# Editing a minibinder against a yeast RNA recognition motif protein

The target is an RNA recognition motif domain-containing protein from the budding yeast family Saccharomycetaceae, and the sequence used here may be just one domain of it.

Target sequence: MSSKVIGSVLNRLKGGKVVGTKLEPSVRATNGATALKYRSYNASLEIEDFQSILPEKTFAVSSGTKEPVGFELIKSRDPRFFQFKDYYVLLFKDEKLLKEYYQATQLARIHKVRVKFTPLPSGQRSEHVYSHYVENLEAAFESSRMYTEQYKKKRPFDQETFDLAQLQQRVRPIEERSALVWNLPPEMRSHNLMDRFWFYDIKHCFKLYWDDSIGKTLYYVAFNDRNDCMKFKRNFHGVYFDDDPKWKLLVETLH

Its site spans helices, strands and loops. Basic residues, including K37, R39, R80, K85 and R125, share the surface with aromatic ones such as F81, Y87, W182 and Y209.

The starting binder, 65 residues long: MTLSFKEALKLAEEGKFTDEVVRSAAALHRNGEITEDQVEEIRDSVYSTASFGEIQALRYLVFRN

Modelled complex:
């Protein structure tokens, strides 16, 4: 019988006292970590969703917008193709804040799903990748040519000038007017798309990639108006293009 | 024949031999030698030079676990 099992049994017999961090492997996994990774297929989570699972004591102190919540949130997107990566990263200033949050939320649920956070040593790589995502998306919103030139650049990350809130505020109006569209027929060109969807105020669009071997295409579509972007997703996500069951459109807005 | 994690990451950052980088990441991950996060680190380092198929192969490794 391993010493871990024996230690746990003895603690229960002694009135439930838990032996320190050696019997709490998830807490020990946070040693040295300043970031938490949260896997989720839900691309609509916001920082408030992660704040709302904290105990009432912490929530009462930060009632609304007056105080920082002790972490920042990155919604992880691919910096070249802009797809949601199915995870978020919570950035903490130090290990102590991370451990407090991790311990306080072990049994919490976000939208009825039990949370499972994975500690990361730091958020620096996520910060670097997010900076490139923002720059590449800004370029894509300007034109296909600027996008192509921008994502190929290799720029060193300057952690001293990294400001997540500034980057998020800067990119938000672009994200609200950007969508990814899967499964348009591969022969469809940008002008055909704009003509077909003339009712929507599309600024421009272009293929991010296509693969003839699997018949899959991914379009980036920029709108002049966020309401048209939202309506486009509402009206076309899951809809068959030209009523052809081969071409079921999948629309991902970036907001 | 299979690159180590350090070799794969270095080549990914240099944008060289991206097909071998992707094959090595798959082999290392299948063998339990690297984690899902290490696969993601390789993907983040090679995204500007790898083909779409190579990027997708790295993405699907993460989803298989």
């Amino acid at each position: 019988m391993s010493s871990k099992v024996i230690g746990s049994v003895l603690n229960r017999l002694k009135g439930g006292k838990v032996v320190g961090t050696k019997l709490e492997p998830s807490v020990r996994a946070t040693n040295g970590a300043t970031a938490l990774k949260y896997r989720s297929y839900n691309a609509s989570l916001e920082i408030e969703d992660f704040q709302s699972i904290l105990p009432e004591k912490t929530f009462a102190v930060s009632s609304g917008t007056k105080e920082p919540v002790g972490f920042e949130l990155i919604k992880s997107r691919d910096p070249r193709f802009f797809q949601f990566k199915d995870y978020y990263v919570l950035l903490f200033k130090d290990e102590k804040l991370l451990k407090e949050y991790y311990q306080a939320t072990q049994l919490a649920r976000i939208h009825k799903v039990r949370v499972k956070f994975t500690p990361l040593p730091s958020g620096q790589r996520s910060e670097h990748v997010y900076s490139h995502y923002v720059e590449n998306l800004e370029a894509a919103f300007e034109s296909s040519r600027m996008y192509t030139e921008q994502y190929k650049k290799k720029r060193p990350f300057d952690q001293e000038t990294f400001d997540l809130a500034q980057l998020q505020q800067r990119v938000r109006p672009i994200e609200e007017r950007s969508a990814l569209v899967w499964n348009l027929p591969p022969e469809m060109r940008s002008h055909n798309l704009m003509d077909r969807f003339w009712f929507y105020d599309i600024k421009h669009c272009f293929k991010l990639y296509w693969d003839d071997s699997i018949g899959k295409t991914l379009y980036y579509v920029a709108f002049n108006d966020r309401n048209d972007c939202m309506k486009f997703k509402r009206n076309f996500h899951g809809v068959y293009f030209d009523d052809d069951p081969k071409w079921k459109l999948l629309v991902e807005t970036l907001h | 024949m299979t690159l180590s994690f350090k070799e794969a990451l270095k080549l990914a950052e240099e944008g060289k031999f991206t097909d071998e980088v992707v094959r090595s990441a798959a082999a290392l991950h299948r063998n339990g030698e690297i984690t899902e996060d290490q696969v993601e680190e390789i993907r983040d380092s090679v995204y500007s030079t790898a083909s779409f198929g190579e990027i997708q192969a790295l993405r699907y490794l993460v989803f298989r676990n």

Nothing here was measured: every structure and outcome is a prediction. At each step, a script edited the best design so far, called the parent, and only a variant that improved on it took its place.

## Helix 4 and the binder's periphery

Step 1 combined S48K and N65R. The binder's loop residue S48 grazed the target's R80, Y151, K152 and K154, while N65 had no lasting contact. In our computational screen, the pair was predicted to weaken binding. No reliable pose emerged. A lysine among basic neighbours may have been repelled, but the two edits could not be separated.

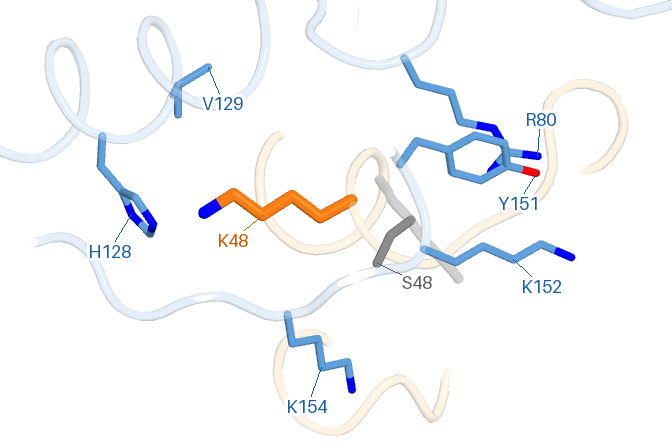
S48K overlaid on the parent's pose near the target's R80, Y151, K152 and K154, with the old side chain gray, the new one orange and target residues blue. The close-ups each come from a single predicted structure, whose polar contacts are dashed; a bond that most other predictions lack is treated as absent in the text.

Step 2 paired G15S with F52M. G15 made no regular contact, whereas F52, on helix 4, rested against the target's F81, W182 and Y209. The binder bearing both edits was predicted to stick less well than the parent, and its placement became uncertain. Flexible methionine may suit an aromatic patch less than a flat ring does, though G15S could also have mattered.

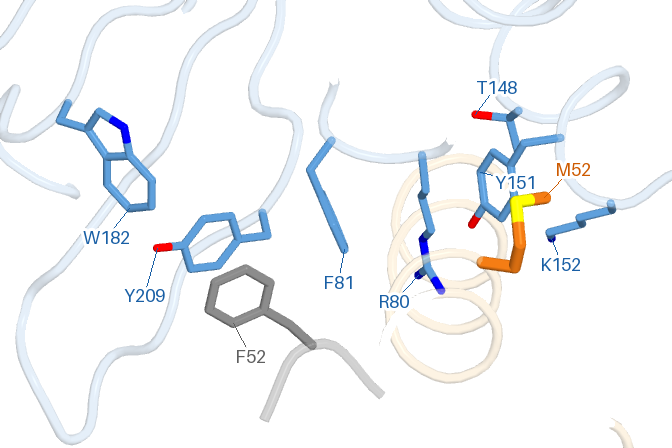
F52M overlaid on the parent's pose, near the target's F81, W182 and Y209.

Step 3 tried F52Y, adding a hydroxyl to the ring that met the same aromatic trio. Predicted affinity turned out lower, with no dependable pose. A hydroxyl is costly to bury without a partner, and it may have lacked one in this parent.

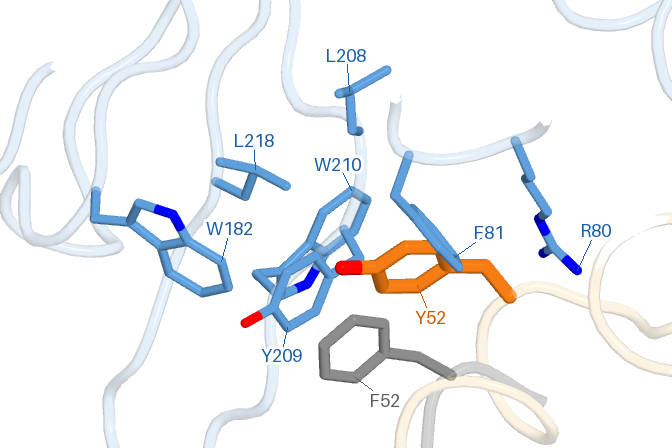
F52Y overlaid on the parent's pose, with the target's F81, W182 and Y209.

Step 4 made E14D on helix 1, where the glutamate had no steady partner on the target. Per the run, the edit appeared to compromise predicted binding, and the pose became unreliable. The contacts did not explain this, although aspartate is generally less comfortable in a helix.

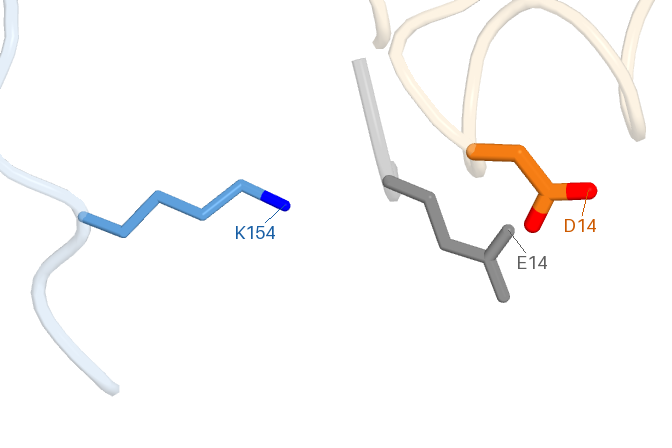
E14D, shown with the target's K154.

## The loop between helices 3 and 4

Step 5 was Y47D. The binder's Y47 lay against the target's P79, R80 and H132, with a backbone hydrogen bond to R80. The screen predicted weaker binding and offered no trustworthy pose. Even beside an arginine, a negative charge apparently could not replace the broad surface of the ring.

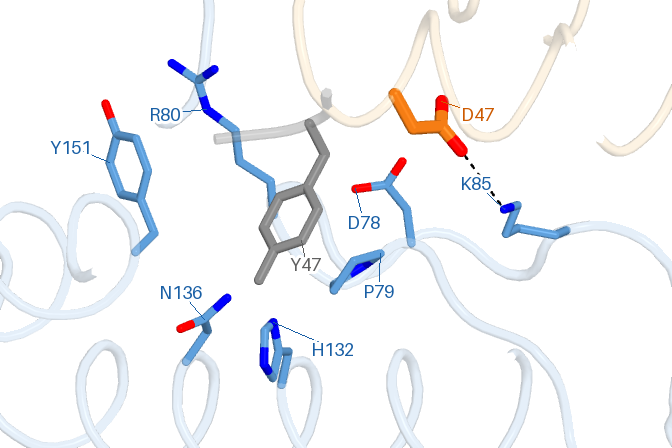
Y47D, near the target's P79, R80 and H132.

Step 6 replaced the same tyrosine, with its contacts to the target's P79, R80 and H132, through Y47T. This binder was expected to hold on less well than the parent, and could not be placed with confidence. Since charged and neutral substitutes both fell short, the likely common cause was the missing ring.

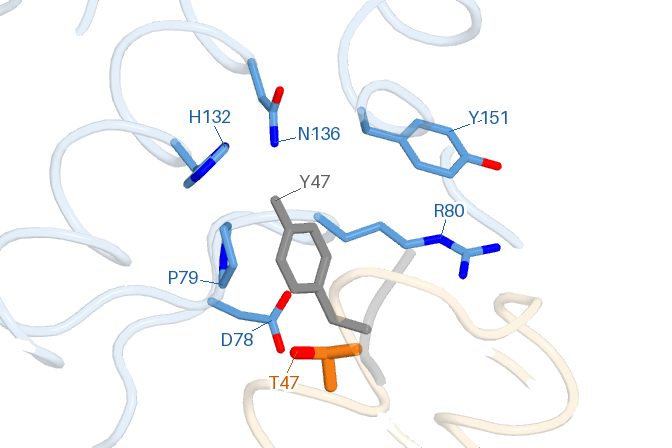
Y47T overlaid on the parent's pose, beside the target's P79, R80 and H132.

## Along helices 3 and 4

Step 7 joined R43I with F52Y. On helix 3, R43 pressed against the target's K85, putting two positive charges together, while F52 sat on the aromatic patch. Predicted affinity turned out far higher, and this design became the parent.

The pose shifted. I43 made no lasting contact, and Y52 kept the target's F81, W182 and Y209 while adding a hydrogen bond to Q83. The binder's D37 gained a backbone hydrogen bond to the target's R125, and its Y47 a hydrogen bond to R155. In exchange, the binder's I55 left the target's F81, and its R59 traded a salt bridge with D86 for a spot near the like-charged K85. Since F52Y alone had fared worse, relieving the repulsion at position 43 plausibly allowed a pose that suited tyrosine. R43I was never tried alone, so the gain belonged to the pair.

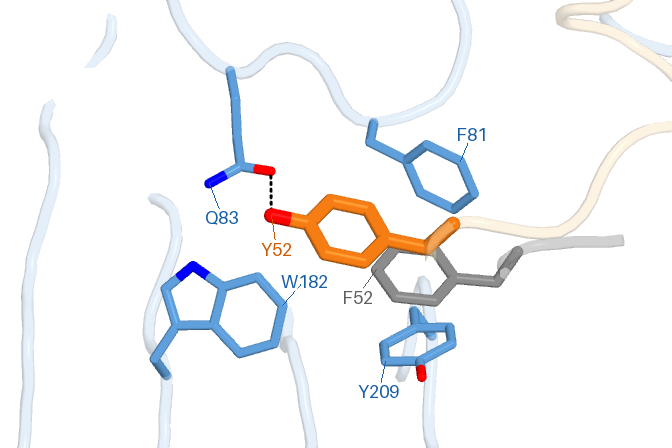
F52Y, among the target's F81, Q83, W182 and Y209.

Step 8 made R59Y, replacing the helix 4 arginine that now sat near the target's K85. The edit appeared to compromise predicted binding severely, leaving no credible pose. The parent's contacts did not account for this, and removing a like charge was evidently no guarantee of improvement.

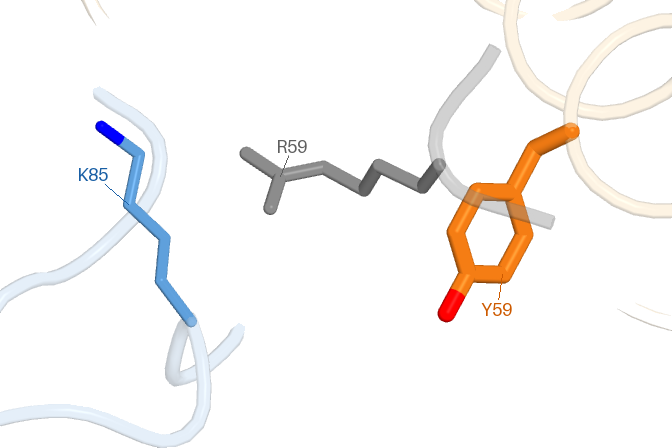
R59Y overlaid on the parent's pose, next to the target's K85.

Step 9 combined E41S and Y52M. The binder's E41 leaned on the target's R125, and Y52 held the aromatic patch and Q83. The screen predicted much weaker binding, with no settled pose. Methionine gave up both ring and hydroxyl, and serine shortened the reach toward R125, so either could have been responsible.

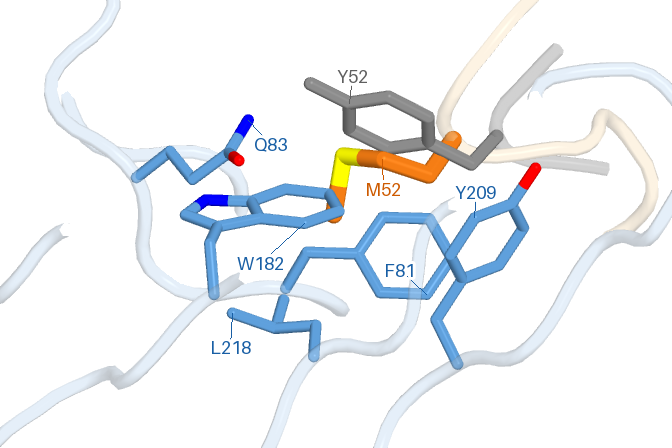
Y52M, with the target's F81, Q83, W182 and Y209.

## The outlying helix 1

Step 10 reversed a charge with E13K, at a position with no regular target contact. The binder bearing it was predicted to stick about as well as the parent, which stayed in place. K13 also stood clear of the target, probably explaining the indifference, although the binder's E40 picked up a salt bridge with the target's R39.

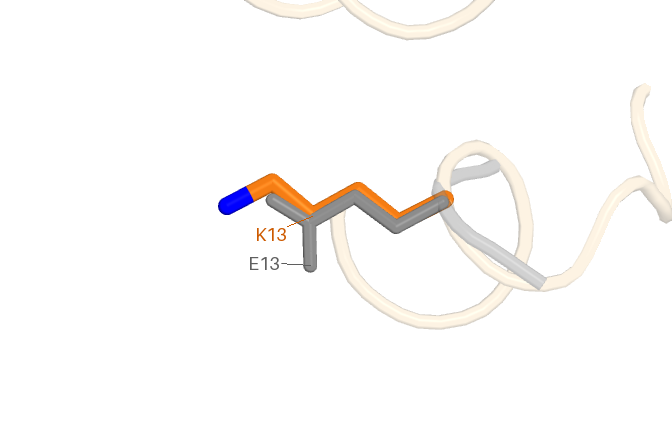
E13K, with no target residue near enough to draw.

## The acidic face of helix 3

Step 11 was D44S. The binder's D44 formed salt bridges with the target's K85 and R125 and touched V129. Predicted affinity turned out far lower, and no convincing pose remained. A neutral serine presumably could not stand in for a carboxylate linking two positive side chains.

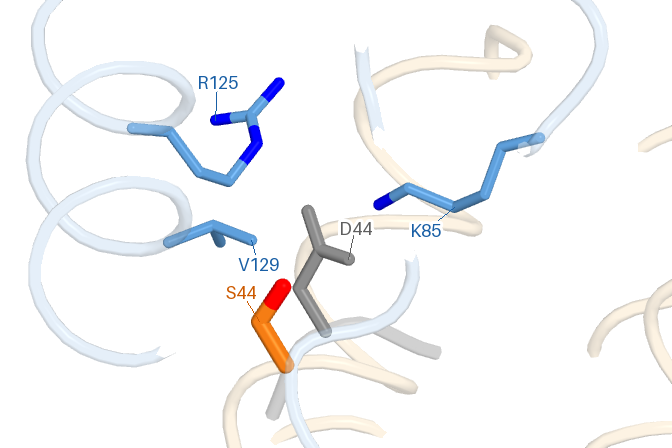
D44S, near the target's K85, R125 and V129.

Step 12 made D37G. The binder's D37 touched the target's L120 and held R125 through both a salt bridge and a backbone hydrogen bond. Per the run, predicted binding suffered badly, and the pose became uncertain. Glycine removed the charge and may also have loosened the helix.

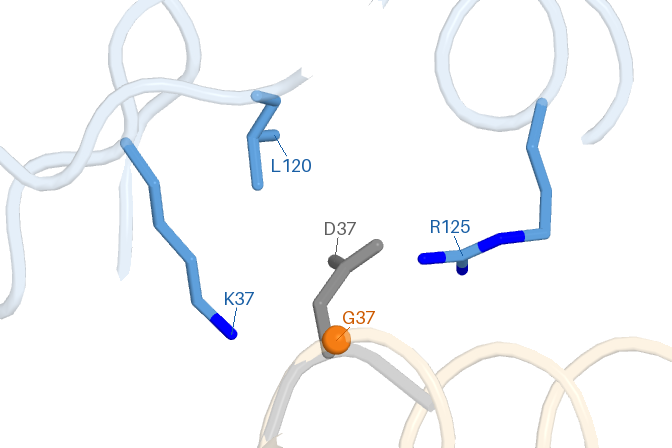
D37G overlaid on the parent's pose, with the target's K37, L120 and R125.

Step 13 tried E40W, where the binder's glutamate rested on the target's Y87. In the screen, this was predicted to weaken binding greatly, with no reliable placement. Tryptophan was probably too bulky, and it offered no charge to the basic residues nearby.

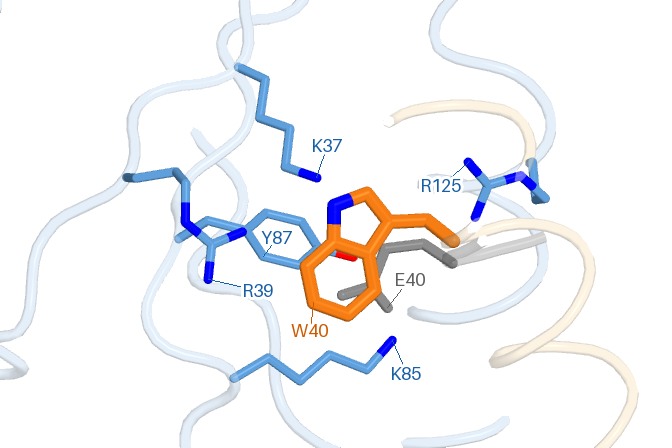
E40W overlaid on the parent's pose, among the target's K37, R39, K85 and Y87.

Step 14 shortened that same glutamate beside the target's Y87, with E40D. This binder was predicted to stick better than the parent and replaced it. In a shifted pose, D40 kept Y87 and formed salt bridges with the target's K37 and R39. The binder's F63 also gained contact with the target's R39 and a backbone hydrogen bond to Y41. The shorter side chain seemed to position its charge better, which fit with the poor showing of large, neutral tryptophan.

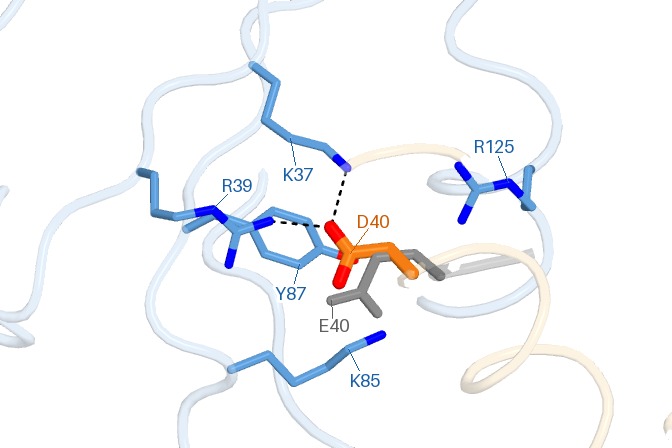
E40D, among the target's K37, R39, K85 and Y87.

## Helix 4 and its flanking loops

Step 15 paired R59K with R64I. The binder's R59 now only brushed the target's K85, and R64 had no stable contact. Predicted affinity turned out lower. The pose moved, and neither new residue engaged the target consistently. Both substitutions tried at position 59 had now accompanied a loss, hinting at a preference for arginine, but R64I clouded that inference.

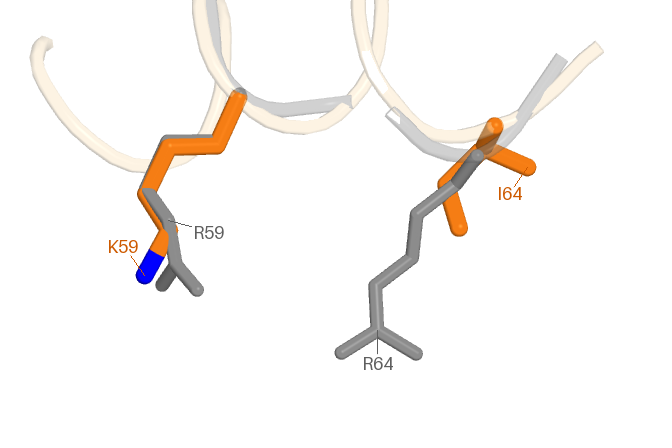
R59K and R64I, with the old binder overlaid on the new pose and no target residue close enough to draw.

Step 16 combined S48F and A50F. S48 lay against the target's Y151, and the backbone of A50 hydrogen-bonded to the target's R80. The pair appeared to compromise predicted binding heavily, and no dependable pose was found. Two large rings may have crowded a closely fitting loop, though neither was tested alone.

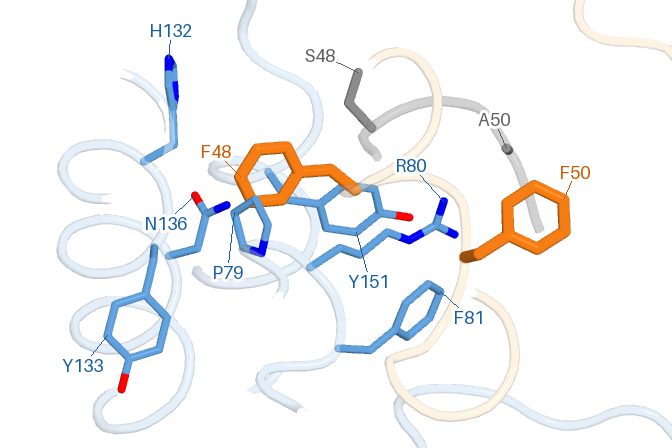
S48F and A50F overlaid on the parent's pose, near the target's R80, F81 and Y151.

Step 17 made G53E, at a helix 4 glycine that only skimmed the target's Y209. Our screen predicted stronger binding, and the edit was kept. E53 lay against Y209 and hydrogen-bonded to it. That contact, perhaps with a steadier helix, seemed to outweigh both the nearby negative charge of the target's D211 and the loss of the backbone bond from the binder's F63 to the target's Y41.

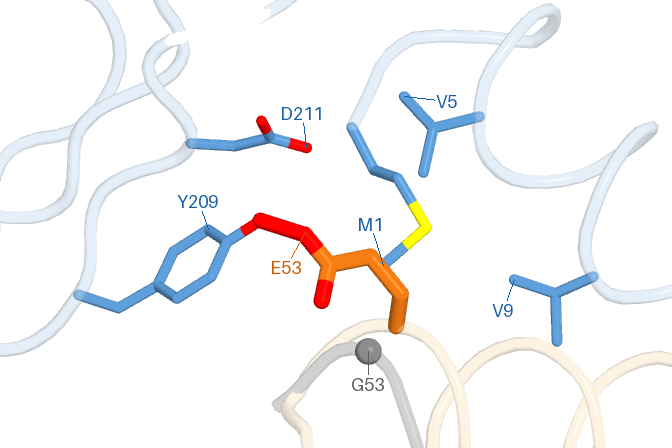
G53E, with the old binder overlaid on the new pose, near the target's Y209 and D211.

## The whole interface

The best design carried E40D, R43I, F52Y and G53E. It was predicted to bind far better than the starting binder, with a confidently modelled interface.

Final sequence: MTLSFKEALKLAEEGKFTDEVVRSAAALHRNGEITEDQVDEIIDSVYSTASYEEIQALRYLVFRN

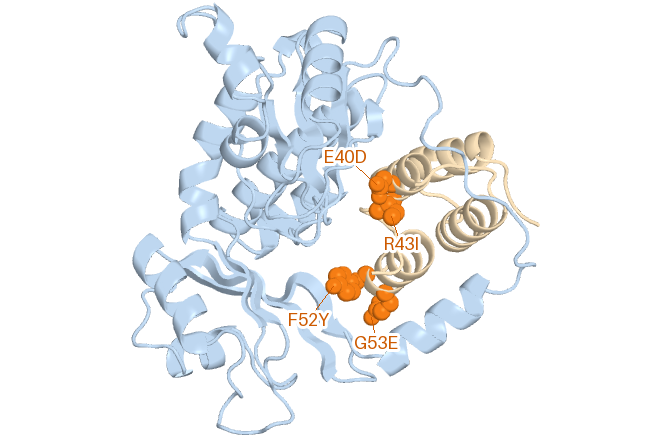
The final complex, with the target pale blue, the binder pale orange and the side chains that differ from the start as orange spheres.

Against this target, the predictions favored an acidic face on helix 3. The binder's D37 paired with the target's K37 and R125, D40 with K37 and R39, and D44 with K85 and R125. Aspartate did better than glutamate at position 40. Removing these charges was costly, while replacing the arginine at position 43, beside the target's K85, was part of the largest predicted gain.

In the loop, they favored tyrosine at position 47, against the target's P79, R80 and H132. The small S48 and A50 made backbone hydrogen bonds to R80, and variants with larger residues there fared worse, though always as paired edits.

On helix 4, they favored an aromatic ring at position 52 for the target's F81, W182 and Y209, with tyrosine helping only alongside R43I. Glutamate at position 53 engaged Y209. Arginine was worth keeping at position 59, where it ended up bonded to the target's K85 backbone and D86, and the binder's F63 rested on the target's R39. The changes to avoid, by these predictions, were stripping the acids, giving up the rings at 47 and 52, and adding bulk at position 40 or in the loop.